Biochemist: The target is a PepSY domain-containing protein: MEELYKMIEDKIYASGYKGTISGEEIYDEICDEIEDKEEGSYIFMSKKEDDVIYEYKIDVMEEQFNLSYLDIKADGKTYHVDFDN

The starting antibody Fv is: VH: EVQLVQSGAEVKKPGASVKVSCKASGYISTILWMHWVRQAPGQGLEWIGGINPISGTTKYRRKFQGRVTMTADTSTSTVYMELSSLRSEDTAVYYCTRRGVAYSGKLQDYWGQGTLVTVSS VL: DVQVTQSPSSLSASVGDRVTITCRSSQSALDSTGDNRLSWYLHKPGKAPQLLIYGASKRESGVPDRFSGSGSGTDFTLTISSLQPEDFATYYCLQNRNHIWTFGQGTKVEIK

Structural biologist: All structures and binding effects here are computed rather than measured, so they may be mistaken.

Biochemist: Numbering sequentially along each chain, what do heavy Asn52His and Leu107Phe do?

Structural biologist: Predicted affinity is essentially unchanged, so the starting design remains the template. In CDR-H2, heavy Asn52 grazes target Tyr27, Asp28 and Cys31, while histidine only brushes target Met1 and Tyr27. In CDR-H3, either side chain at heavy 107 rests against target Asp36.

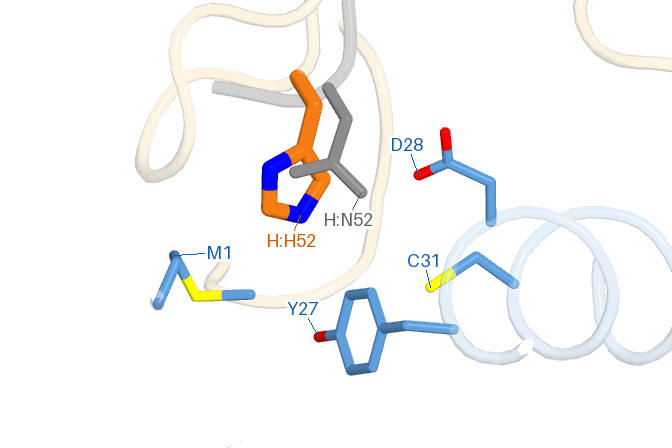
Heavy Asn52His, old side chain gray and new orange, with target Met1, Tyr27, Asp28 and Cys31 in blue. Only one of the repeated predictions is pictured each time, with dashes for its possible hydrogen bonds; the text goes by what most predictions agree on, which may be fewer bonds.

Biochemist: What about heavy Thr57Tyr with Arg99Asn?

Structural biologist: They are predicted to diminish binding sharply. In the template, heavy Thr57 hydrogen-bonds to target Glu24 and Asp28, and heavy Arg99 forms a salt bridge with target Asp36. Removing a positive charge probably suits this acidic helix poorly, but the mutant cannot be placed reliably, so its contacts are unknown.

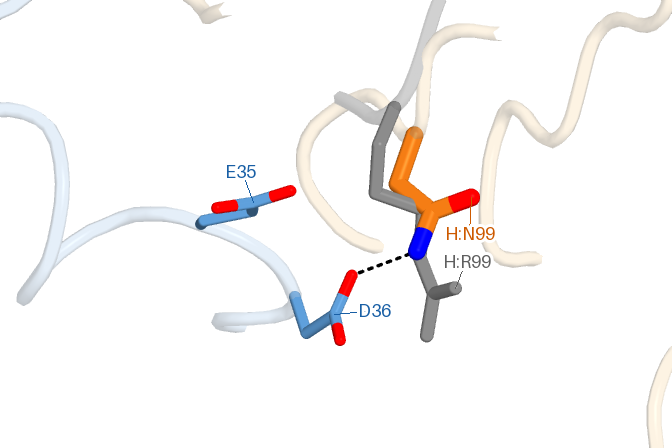
Heavy Arg99Asn beside target Glu35 and Asp36.

Biochemist: And heavy Arg98Gly with Leu107Ser, both in CDR-H3?

Structural biologist: The predicted effect is strongly negative. Again there is no dependable structure, though glycine cannot keep heavy Arg98's salt bridge to target Glu63, and serine offers less surface than leucine to lay against target Asp36.

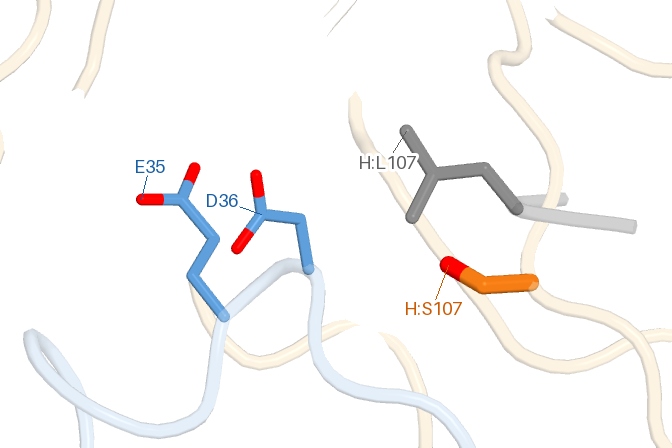
Heavy Leu107Ser near target Glu35 and Asp36.

Biochemist: How do heavy Asn52Leu and Leu107Ile fare?

Structural biologist: Predicted affinity is much higher, and this mutant becomes the template. Heavy Leu52 nestles against target Asp28 and Cys31, which asparagine hardly reaches, while heavy Ile107 stays on target Asp36. Nearby, heavy Ile31 and Leu32 gain contact with target Tyr27 and Ile34, respectively. Better nonpolar packing may outweigh some polar bonds lost elsewhere, though neither mutation is tested alone.

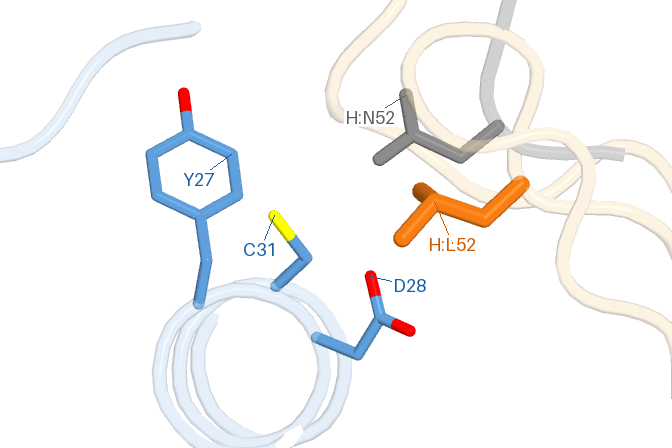
Heavy Asn52Leu with target Tyr27, Asp28 and Cys31.

Biochemist: What happens with heavy Val101Leu and light Thr33Ser?

Structural biologist: The pair is computed to be highly unfavorable. Heavy Leu101 keeps valine's contacts with target Ile34 and Val60 and adds Glu63, but heavy Leu32 loses target Ile34, perhaps through crowding. Light Ser33 retains the hydrogen bond to target Lys37 but, lacking threonine's methyl, gives up target Tyr42.

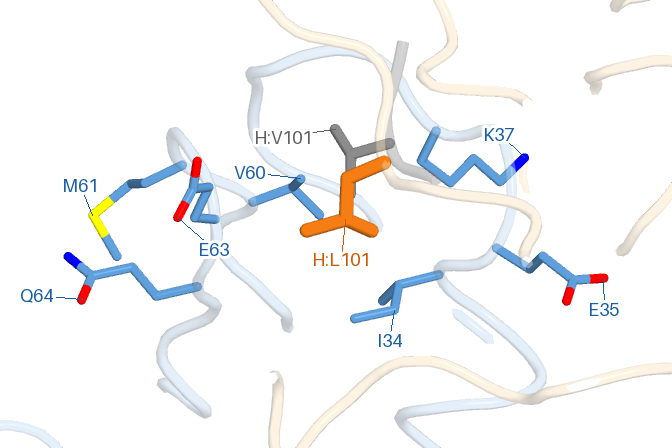
Heavy Val101Leu among target Ile34, Val60 and Glu63.

Biochemist: And heavy Trp33Tyr with Gln108Lys?

Structural biologist: They are predicted to boost binding, and both enter the template. Heavy Tyr33, like tryptophan, leans on target Asp32 and hydrogen-bonds to it. Heavy Lys108 makes a salt bridge with target Glu62, which glutamine only skims. That charge pairing may help, but the two contributions cannot be separated.

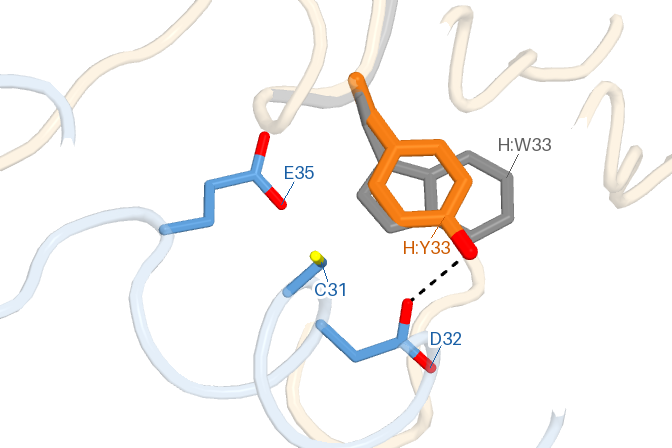
Heavy Trp33Tyr beside target Cys31, Asp32 and Glu35.

Biochemist: What do heavy Ile31Arg and Thr57His give?

Structural biologist: Predicted affinity is lower. Heavy Ile31, in CDR-H1, sits against target Tyr27, Ile34, Glu63, Gln64 and Phe65. Arginine trades that packing for a hydrogen bond to target Tyr27, probably a poor exchange on a partly hydrophobic patch. Heavy His57 preserves threonine's contacts with target Asp28.

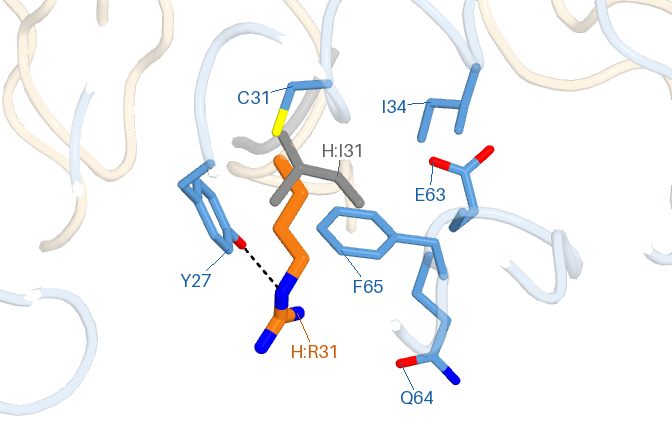
Heavy Ile31Arg with target Tyr27, Ile34 and Phe65.

Biochemist: How about heavy Ile31Thr with light Tyr54Phe?

Structural biologist: That is computed to be very unfavorable. Heavy Thr31 reaches target Cys31 and bonds to the backbone of target Glu63, but lets go of target Tyr27, Ile34 and Gln64. In the framework, light Phe54 lacks the hydroxyl that bonds to target Glu38. Either loss could matter.

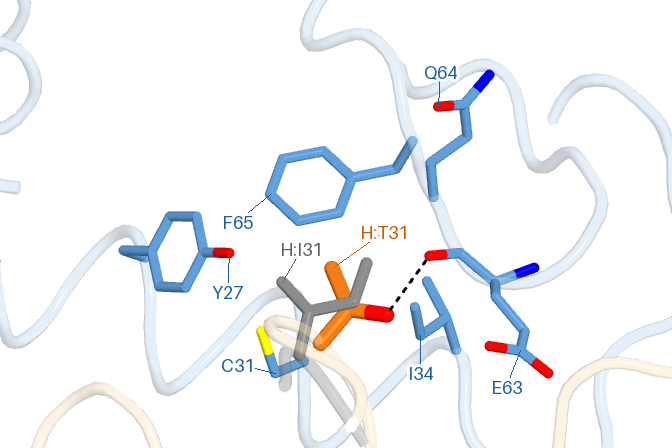
Heavy Ile31Thr among target Cys31, Ile34, Glu63 and Phe65.

Biochemist: And heavy Ile31Lys with light Ser39Asn?

Structural biologist: Predicted affinity is far lower. Of isoleucine's partners, heavy Lys31 keeps only target Phe65, while light 39 hardly meets target Asp36 before or after. Even on an acidic target, a positive charge seems no substitute for hydrophobic fit here.

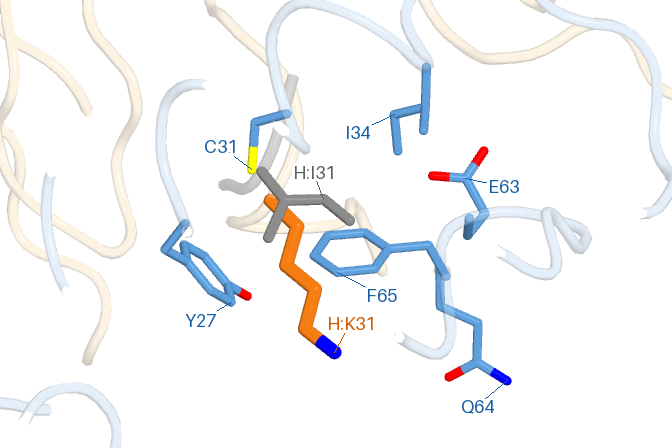
Heavy Ile31Lys near target Tyr27, Ile34 and Phe65.

Biochemist: What comes of heavy Val101Leu with Lys108Arg?

Structural biologist: The predicted effect is negative. Heavy Arg108 keeps the salt bridge to target Glu62 and adds one to target Glu63, which heavy Leu101 also touches. However, heavy Ser29 loses its hydrogen bonds and packing with that same glutamate, suggesting that the new contacts displace more useful ones.

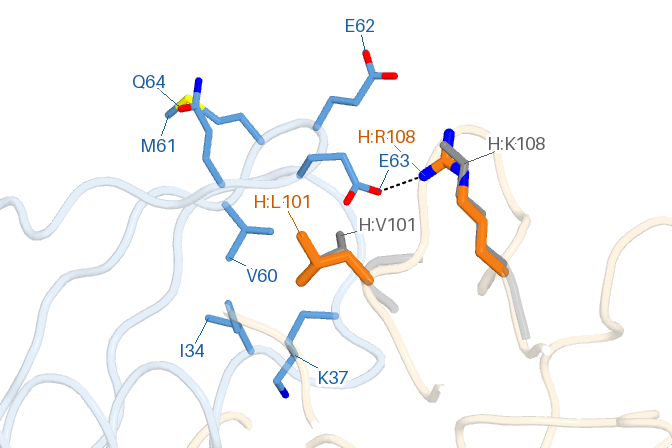
Heavy Val101Leu and Lys108Arg with target Ile34, Val60, Glu62 and Glu63.

Biochemist: And heavy Leu52Met with light Trp101Asn?

Structural biologist: These are predicted to diminish binding greatly. Heavy Met52 holds target Cys31 but not Asp28, and light Asn101, in CDR-L3, loses tryptophan's faint contact with target Glu35. Heavy Ile31 also slips off target Tyr27 and Ile34, so the bulky tryptophan may support the surrounding loops.

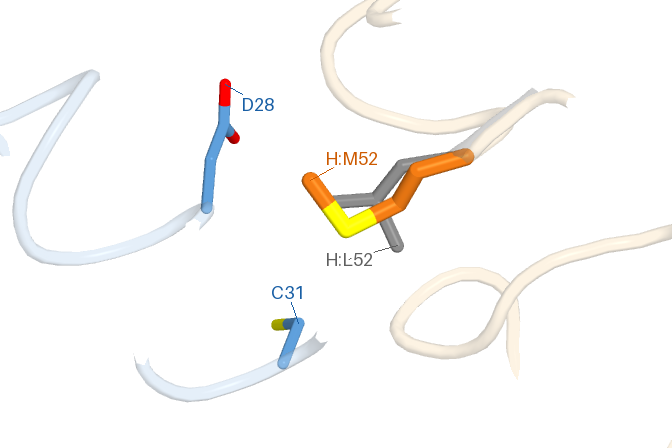
Heavy Leu52Met beside target Asp28 and Cys31.

Biochemist: What if heavy Val101Leu accompanies light Trp101His?

Structural biologist: The mutant is computed to be strongly unfavorable. Light His101 gains a hydrogen bond to target Glu35, but heavy Leu101 again reaches target Glu63, and heavy Ser29 loses its hydrogen bonds there. Every mutant with this leucine falls behind, hinting at limited room, though it never appears alone.

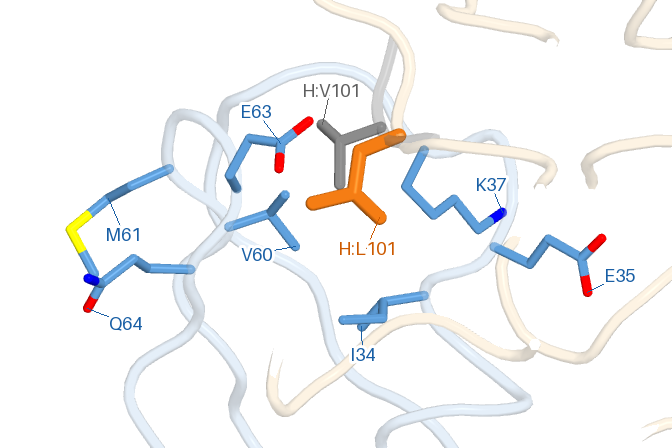
Heavy Val101Leu near target Ile34, Glu35, Val60 and Glu63.

Biochemist: How do heavy Leu52Ile and light Thr33Arg compare?

Structural biologist: Their predicted affinity is much lower than the template's. Heavy Ile52 keeps target Cys31 but loses Asp28. Light Arg33, in CDR-L1, still lies against target Tyr42 and Phe44, yet forfeits the hydrogen bond to target Lys37, whose positive charge may repel it.

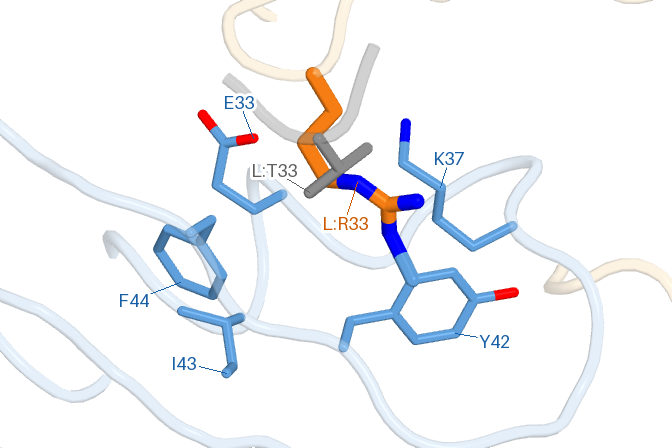
Light Thr33Arg with target Lys37, Tyr42 and Phe44.

Biochemist: And heavy Ser29Met with light Tyr54Phe?

Structural biologist: A large negative effect is predicted. Heavy Ser29 hydrogen-bonds to target Glu63, whereas methionine finds no lasting contact. Light Phe54 again drops the bond to target Glu38. Both sites appear to prefer a hydroxyl to a nonpolar group.

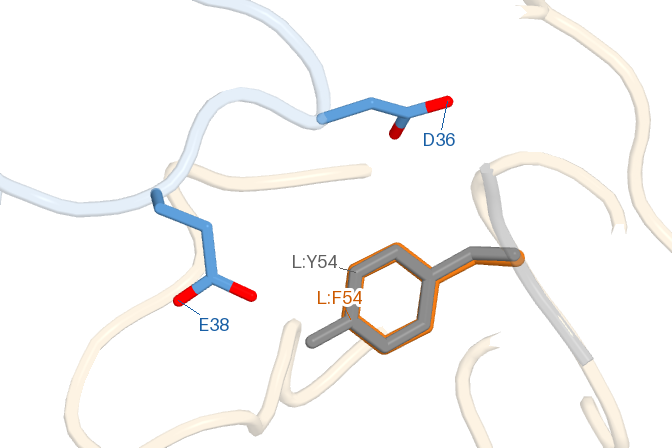
Light Tyr54Phe beside target Asp36 and Glu38.

Biochemist: What about heavy Arg98Gly with Arg99Leu?

Structural biologist: They are predicted to diminish binding severely. The template's arginines pair with target Glu63 and Asp36, respectively, and neither replacement is charged. Losing those salt bridges is a likely cause, although the mutant's placement is too uncertain to confirm it.

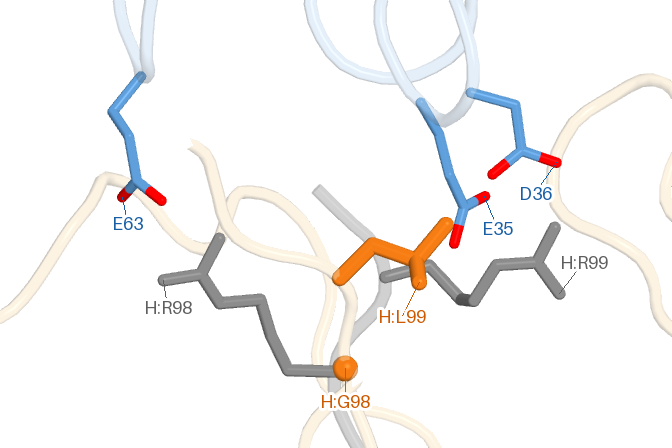
Heavy Arg98Gly and Arg99Leu laid onto the template's pose, with target Glu35, Asp36 and Glu63.

Biochemist: And heavy Leu32Phe with Ala102Gly?

Structural biologist: The pair is computed to be favorable and joins the template. Heavy Phe32 sets a larger, aromatic surface against leucine's partners, target Ile34 and Glu63. Heavy Gly102 gives up alanine's backbone hydrogen bonds to target Lys37 and Glu39, while heavy Val101 shifts from target Ile34 onto Glu38 and Glu39. Fuller packing or a more flexible CDR-H3 could be responsible; the contacts don't settle which.

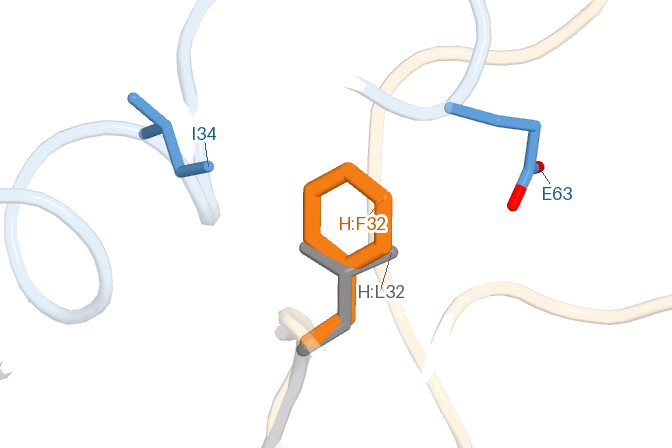
Heavy Leu32Phe with target Ile34 and Glu63.

Biochemist: Which design is best overall?

Structural biologist: This one, carrying heavy Leu32Phe, Trp33Tyr, Asn52Leu, Ala102Gly, Leu107Ile and Gln108Lys. Its interface is modelled confidently, and its predicted affinity is far higher than the starting design's: VH: EVQLVQSGAEVKKPGASVKVSCKASGYISTIFYMHWVRQAPGQGLEWIGGILPISGTTKYRRKFQGRVTMTADTSTSTVYMELSSLRSEDTAVYYCTRRGVGYSGKIKDYWGQGTLVTVSS VL: DVQVTQSPSSLSASVGDRVTITCRSSQSALDSTGDNRLSWYLHKPGKAPQLLIYGASKRESGVPDRFSGSGSGTDFTLTISSLQPEDFATYYCLQNRNHIWTFGQGTKVEIK

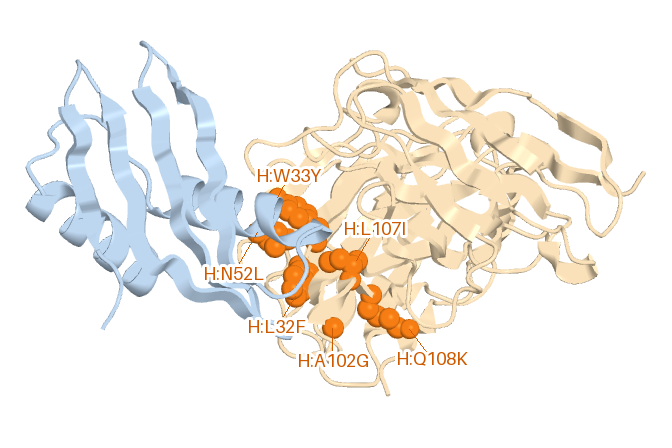
The final complex, target pale blue and antibody pale orange, with side chains that differ from the start as orange spheres.

Biochemist: So what does this target want from a binder?

Structural biologist: The predictions favor hydrophobic packing surrounded by polar partners. The packing comes from heavy Ile31 and Phe32 on the patch around target Ile34 and Phe65, heavy Leu52 on target Cys31, and compact heavy Val101 on target Val60. The acidic surface calls for positive heavy Arg98 and Arg99 opposite target Glu63 and Asp36. Hydroxyl-bearing residues suit heavy 29 and 33 and light 54 and 33, facing target Glu63, Asp32, Glu38 and Lys37, respectively.

Because the mutations come in pairs, individual preferences remain inferences. Still, the predictions argue against removing those arginines, making heavy 31 polar or charged, enlarging heavy Val101, swapping heavy Leu52 even for a close relative, replacing light Thr33 or Trp101, or stripping the hydroxyl from light Tyr54.